Q: The target is an HTH arsR-type domain-containing protein from Verrucomicrobiota: MIDFDQIDKTIHEKARLSIMTLLASRGEWSFQEMKAELGMSDGNLITHLRTLTAAEFVKEDRDESGNRPRTTYKLTAAGKKAFKNYIDLLESIVKSIKPDA

The starting design is a 79-residue minibinder: IKLEDANRALSDIKEFKEGLKAAQENGASQAEIRRLYKLLLKIADEFFSLLGKYQAMSDEEREQNLKQLGIEAAAEAAQ

Here is the predicted structure of the unmutated complex.
């Protein structure tokens, strides 16, 4: 039986899929780098990052050692595992709705 | 559900997994990273479409659809 409730709702959202891919592909991104790449408003990006941080998939690192504070984001170990599990689950579900070759 | 659509989703997922692994191991340009997240968004759209069709079917319709997909797969393999 296919259990579609196992699809992670925190990850299965277009903006958050994009954010997770950036962080998985290159380990560290600043807020402004992500905003510029994804073309998102400040408020929209902040909301999604807070959601991912609350789920413990993303961690924020704030560096105040220079003249201007710098905030960067990375995937946690849990976030890396959850993203991998999400992709594997999508593949498994598609395989289950087509016959074995 | 059409065999072509399911096969395309699986092919795209495989491509994404391979591309992401390569980016993590070897580094990736910003253009390659952009290609990857756009590919994942395409996968999500493909998946949502397939899942929607599957969920709209009864158990009997799902069984009949699986049988039809099996016929199409056998015909494709015979080419």
């Amino acid at each position: 039986m296919i259990d579609f409730d196992q699809i992670d709702k925190t990850i299965h959202e277009k903006a958050r899929l994009s954010i997770m891919t950036l962080l998985a592909s290159r380990g560290e991104w600043s807020f402004q780098e992500m905003k510029a790449e994804l073309g998102m408003s400040d408020g929209n990006l902040i909301t999604h990052l807070r959601t991912l941080t609350a789920a413990e998939f993303v961690k924020e690192d704030r560096d105040e050692s220079g003249n201007r504070p710098r905030t960067t984001y990375k995937l946690t170990a849990a976030g890396k595992k959850a993203f991998k599990n999400y992709i594997d689950l999508l593949e498994s579900i598609v395989k289950s709705i087509k016959p074995d070759a | 559900i059409k065999l072509e659509d399911a096969n395309r989703a699986l092919s795209d997922i495989k491509e994404f997994k391979e591309g992401l692994k390569a980016a993590q191991e070897n580094g990736a340009s910003q253009a390659e990273i952009r290609r990857l997240y756009k590919l994942l968004l395409k996968i999500a759209d493909e998946f949502f479409s397939l899942l929607g069709k599957y969920q709209a079917m009864s158990d009997e319709e799902r069984e009949q659809n699986l049988k039809q997909l099996g016929i199409e797969a056998a015909a494709e393999a015979a080419q």

Where do the two meet?

A: The binder's first two helices lie across a mostly helical surface. The target offers hydrophobic residues there, including Leu17, Phe83, Ile87, Leu90 and Val94, along with charged ones such as Lys14, Glu37, Asp88 and Glu91. The binder's third helix reaches target Pro99, in a loop. All the structures and binding changes here are predictions, not measurements.

Q: Binder Ala6, in helix 1, only grazes target Val94 and Lys98. True or false: with A6F, the design no longer binds as well as the parent sequence.

A: False; it is predicted to bind about as well. Phe6 rests against target Ile97 and Lys98, but binder Ile1, Leu10 and Ile13 lose contact with target Ile97, Glu91 and Leu90, respectively. The gains and losses may cancel. The parent sequence changes only when a design improves on it, so Ala6 stays.

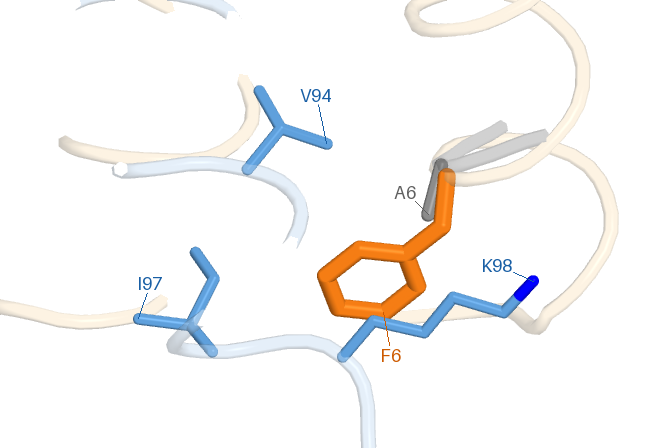
A6F beside target Val94, Ile97 and Lys98, with the old side chain gray, the new one orange and target residues blue. These views use one predicted model apiece and draw its polar contacts as dashes; the text follows the consensus of the predictions, so the two can differ.

Q: Binder Leu69, in helix 3, leans on target Pro99. Does L69Y make a better or a worse binder?

A: Neither; predicted binding stays comparable. Tyr69 meets the same proline. Aromatic rings often sit well against proline, but here leucine seems to serve equally well.

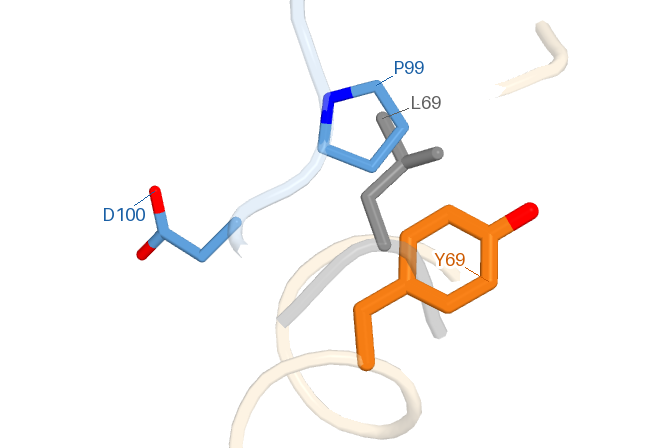
L69Y near target Pro99 and Asp100, with the old binder laid onto the new pose.

Q: Binder Lys17, in helix 1, lies against target Ile87 and forms salt bridges with Asp88 and Glu91. Does the design bind better with K17Y?

A: No, it is predicted to bind far worse. The binder cannot be placed reliably, so the contacts of Tyr17 are unknown. A likely cause is that a neutral ring cannot replace the positive charge beside those carboxylates.

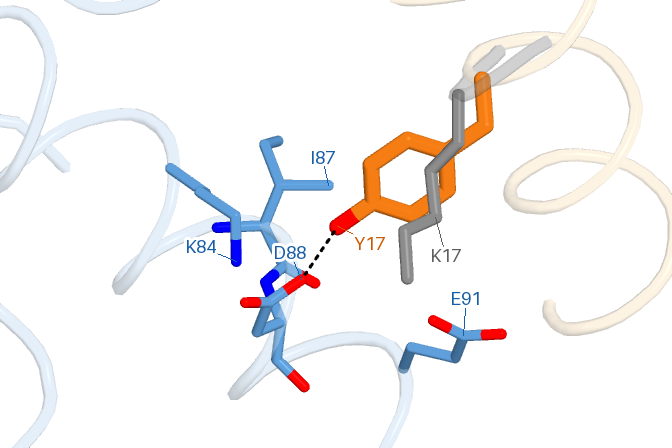
K17Y with target Lys84, Ile87, Asp88 and Glu91.

Q: Should I prioritize K17V, which puts a small hydrophobic residue in place of that salt-bridging lysine?

A: No, deprioritize it; computed binding falls sharply, and the binding geometry is again uncertain. Since a small replacement fares badly too, lost charge is a more plausible explanation than excess bulk.

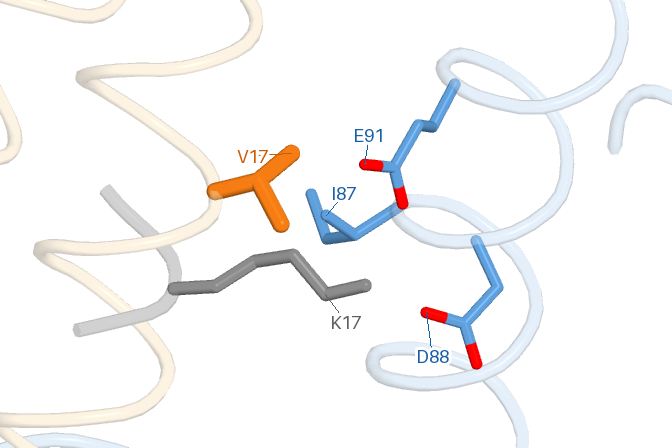
K17V laid onto the earlier design's pose, beside target Ile87, Asp88 and Glu91.

Q: Binder Tyr54, in helix 2, contacts target Ile2 and Phe4. True or false: Y54I weakens binding.

A: False; modelled binding holds about level. Ile54 touches target Ile97 instead, while binder Leu66 loses target Pro99. One hydrophobic contact may be standing in for others.

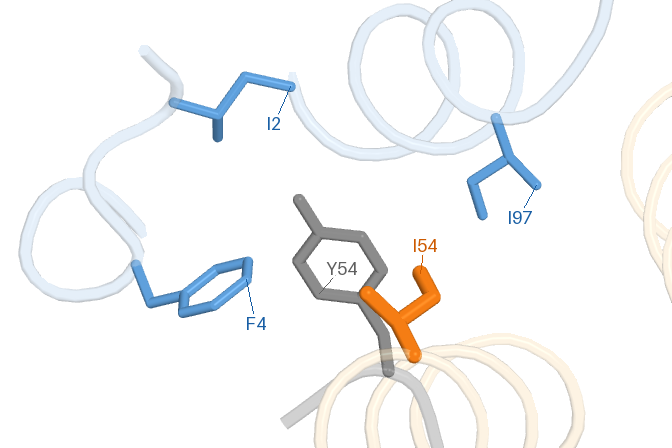
Y54I among target Ile2, Phe4 and Ile97.

Q: Binder Lys17 pairs with target Asp88 and Glu91, and binder Asp45, in helix 2, pairs with target Lys14. Is K17L+D45E a better or a worse binder?

A: A much worse one in the prediction, with no dependable pose to read contacts from. D45E keeps its charge, whereas K17L removes one, as the other Lys17 edits do. That makes K17L the likelier cause, though this design cannot separate the two.

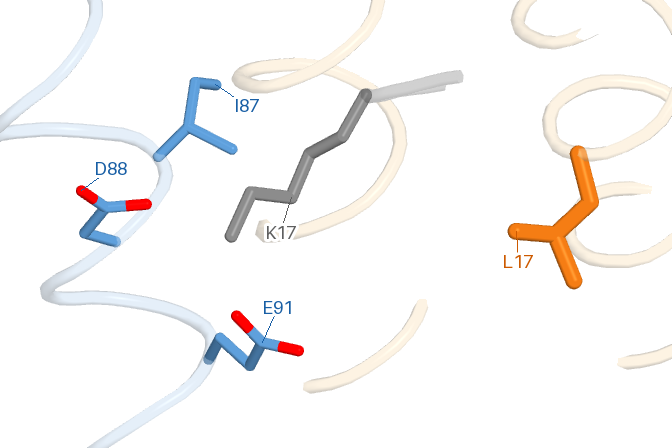
K17L laid onto the earlier design's pose, with target Ile87, Asp88 and Glu91.

Q: Binder Gly70, in helix 3, hardly reaches target Pro99. Does G70L improve binding?

A: No, it is expected to stay about the same. Leu70 does settle against Pro99, but more contact with this loop apparently adds little.

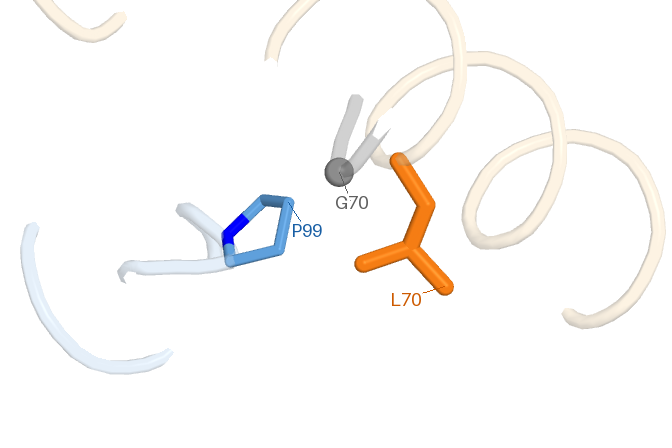
G70L next to target Pro99.

Q: Binder Ile43, in helix 2, makes only glancing contact with target Leu90. Should I prioritize I43D?

A: No; predicted binding falls. Asp43 finds no lasting partner on the target, and the binder shifts. Binder Ala44 and Phe48 now meet target Lys14, and binder Leu50 meets target Ile97. Meanwhile binder Asn7 loses its hydrogen bond to target Lys98, and binder Leu10 and Leu40 leave target Val94 and Leu17, respectively. Ile43 may support the hydrophobic packing that positions the helices, where a charge would be costly.

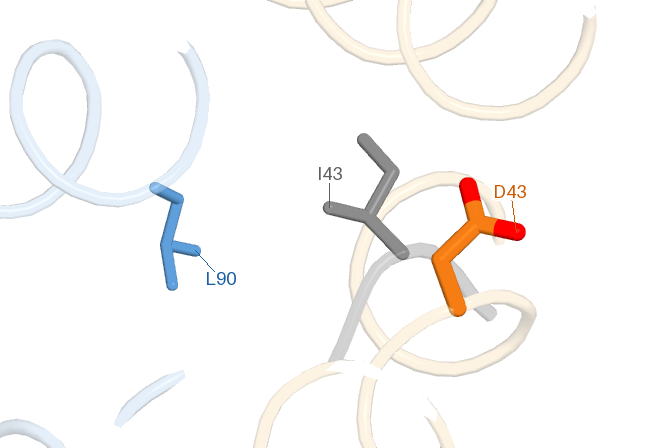
I43D near target Leu90.

Q: Binder Leu10, in helix 1, sits against target Glu91, Val94 and Lys95. True or false: L10F binds less well than the parent sequence.

A: False; the predictions put them about level. Phe10 keeps those partners and adds target Lys98. Target Val94 gains binder Ile13 but loses binder Leu50, and binder Leu66 leaves target Pro99. The ring seems mainly to redistribute contact.

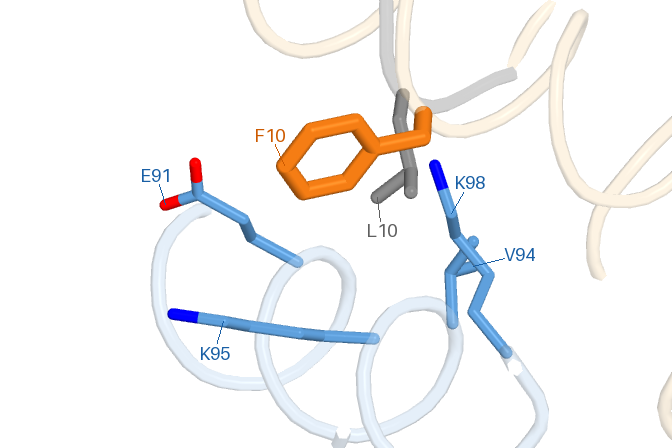
L10F with target Glu91, Val94, Lys95 and Lys98.

Q: Binder Phe48, in helix 2, has no consistent contact with the target. Would you judge F48D a better or a worse binder?

A: A better binder, as predicted. Asp48 forms a hydrogen bond with target His12, in a loop. The gain probably comes from exchanging an unengaged hydrophobic ring for a carboxylate that suits the histidine. F48D joins the parent sequence.

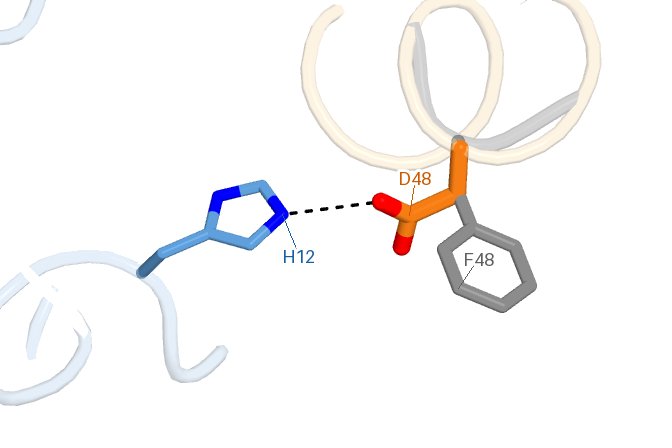
F48D beside target His12.

Q: Binder Phe47, also in helix 2, nestles among target Ile7, Leu90, Ile93 and Val94. Does the design bind better with F47Y?

A: No, computed binding is about the same. Tyr47 touches target Phe4 and hydrogen-bonds to its backbone, keeping the old partners except Val94. Binder Leu69 and Ala73 lose target Pro99 and Ala101, respectively. The new bond may only repay those losses and the cost of burying a hydroxyl.

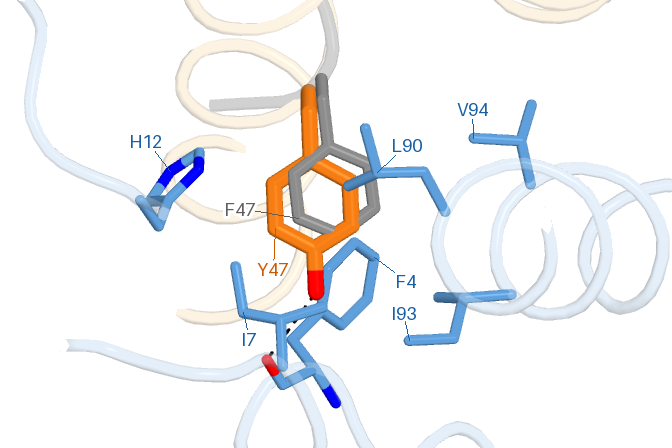
F47Y among target Phe4, Ile7, His12, Leu90, Ile93 and Val94.

Q: In the current parent sequence, Leu66 in helix 3 contacts target Ile97. Should L66A be a priority?

A: There is no particular reason; predicted binding is essentially unchanged. Ala66 touches target Pro99, and binder Ala73 loses target Ala101. A large side chain seems unnecessary here.

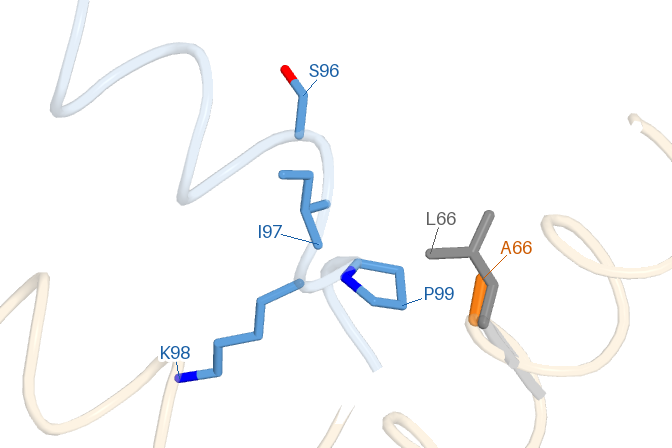
L66A near target Ser96, Ile97, Lys98 and Pro99.

Q: Binder Leu3, in helix 1, rests on target Lys98, and binder Leu36, in helix 2, brushes target Thr21 and Ser25. True or false: L3E+L36Q weakens binding.

A: False; the design is expected to bind just as well. Glu3 still lies along Lys98, with no salt bridge evident, and Gln36 just reaches Thr21. Binder Ile1 gains target Pro99, while binder Ala73 loses target Ala101. Both edited positions may be exposed enough to accept polar residues.

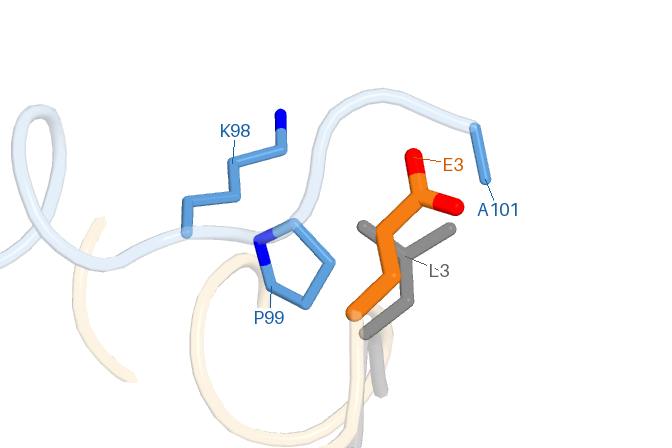
L3E with target Lys98, Pro99 and Ala101.

Q: Back in helix 1, binder Ala6 still only skims target Val94 and Lys98. Does A6L make the binder better or worse?

A: Better, by prediction. Leu6 fits against target Ile97 and Lys98, although binder Leu10 loses target Glu91 and binder Ala73 loses target Ala101. Phenylalanine reaches the same partners without a gain, but leucine preserves the contacts of binder Ile1 and Ile13, so it may fill the space with less disturbance. The comparison is imperfect because the A6F design lacks Asp48. The parent sequence now carries A6L+F48D.

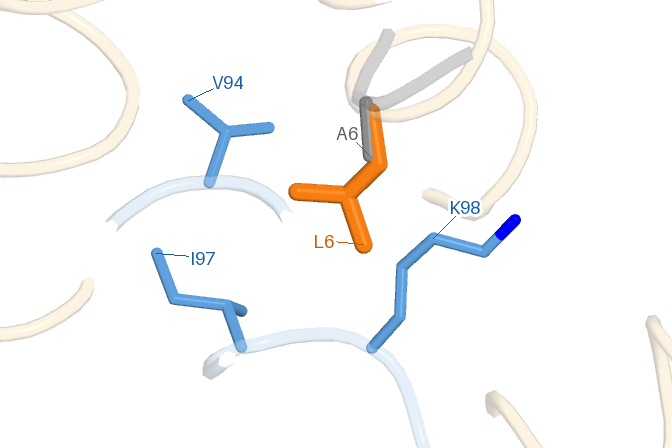
A6L beside target Val94, Ile97 and Lys98.

Q: Binder Gln55, in helix 2, touches target Phe4. Is binding stronger with Q55L?

A: No, it is modelled as about the same. Leu55 meets the same ring, which suggests that glutamine already supplies the useful contact.

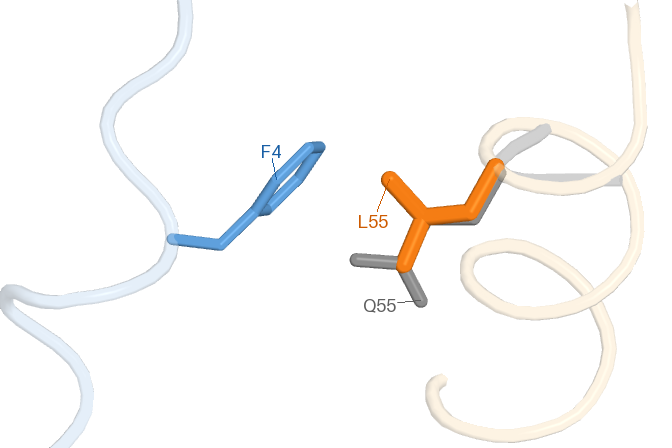
Q55L next to target Phe4.

Q: In binder helix 2, Gln30 hydrogen-bonds to target Glu37, and binder Arg34 lies against that glutamate in a salt bridge. Should I prioritize Q30E+R34K?

A: Not especially; expected binding hardly moves. Glu30 puts a like charge near Glu37, Lys34 scarcely reaches it, and binder Ile33 loses target Ser25. These changes look unfavorable, so the contacts do not explain the result.

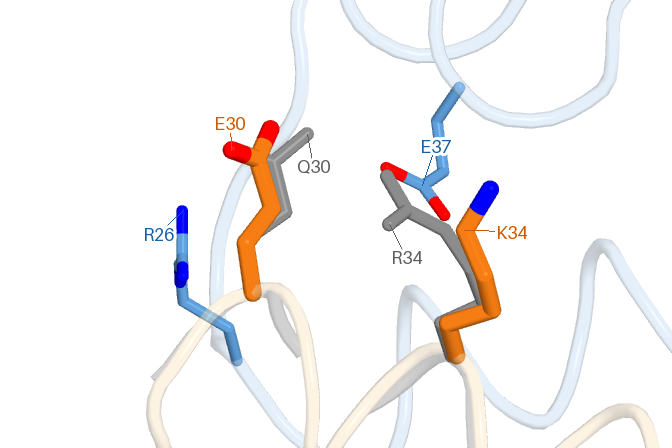
Q30E+R34K with target Arg26 and Glu37.

Q: Binder Leu36 lightly touches target Thr21 and Ser25. True or false: L36V binds less well than the parent sequence.

A: False; predicted binding is comparable. Val36 keeps a faint contact with Thr21, and binder Leu50 loses target Val94. As in the design with glutamine here, the position seems to contribute little.

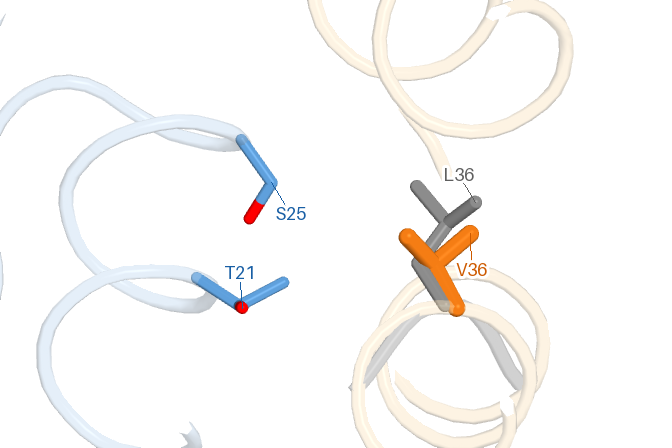
L36V near target Thr21 and Ser25.

Q: Binder Leu51, in helix 2, contacts target Phe4, while binder Gly70, in helix 3, grazes target Pro99. Does L51A+G70E give a better or a worse binder?

A: A better one, according to the prediction. Ala51 still touches Phe4, and Glu70 lies against Pro99. Binder Phe47 now reaches target Phe4 too, and binder Tyr54 gains target Ile97. The smaller alanine may let these rings move closer, but neither edit can take the credit alone. Leucine at position 70 also reaches Pro99 without a gain, so that contact is unlikely to be the whole explanation. Both edits are carried forward.

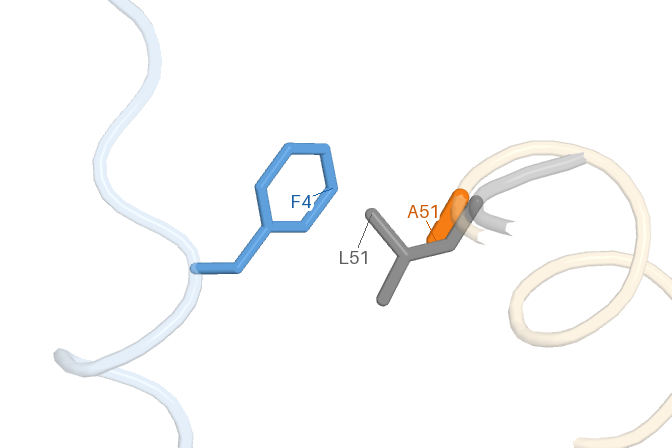
L51A beside target Phe4.

Q: Which design is best overall?

A: The one with A6L+F48D+L51A+G70E, which is predicted to bind far better than the start and has a confidently modelled interface. Its sequence is: IKLEDLNRALSDIKEFKEGLKAAQENGASQAEIRRLYKLLLKIADEFDSLAGKYQAMSDEEREQNLKQLEIEAAAEAAQ

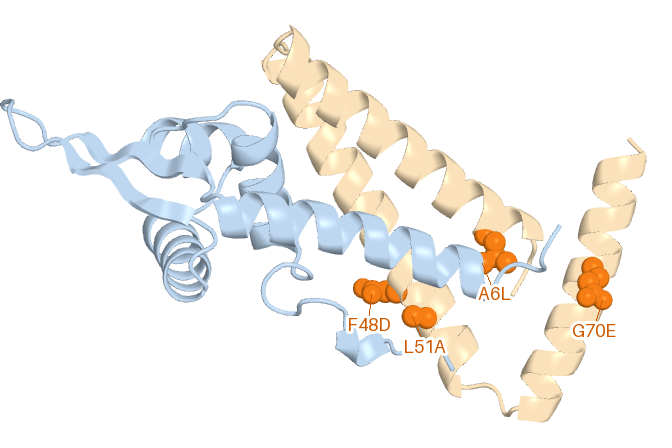
The whole final complex, with the target pale blue, the binder pale orange and the side chains changed by A6L+F48D+L51A+G70E as orange spheres.

Q: What does this target want from a binder?

A: The predictions favor a hydrophobic face with well-placed polar partners. The clearest preference is for binder Lys17 opposite target Asp88 and Glu91. Binder Phe16, Leu40 and Phe47 cover the target's hydrophobic helices, binder Tyr37 hydrogen-bonds to target Glu37, and binder Asp45 pairs with target Lys14, though their importance is inferred mostly from contacts.

The predictions also favor leucine at binder position 6 against target Ile97 and Lys98, aspartate at 48 for target His12, and binder Ala51 together with Glu70. Larger rings at binder positions 6, 10 and 69 bring no computed gain, and the edits at 3, 30, 34, 36, 54, 55 and 66 are tolerated. What the predictions disfavor is an uncharged replacement for binder Lys17, or aspartate in place of binder Ile43, which hardly meets the target yet appears to help hold the interface in position.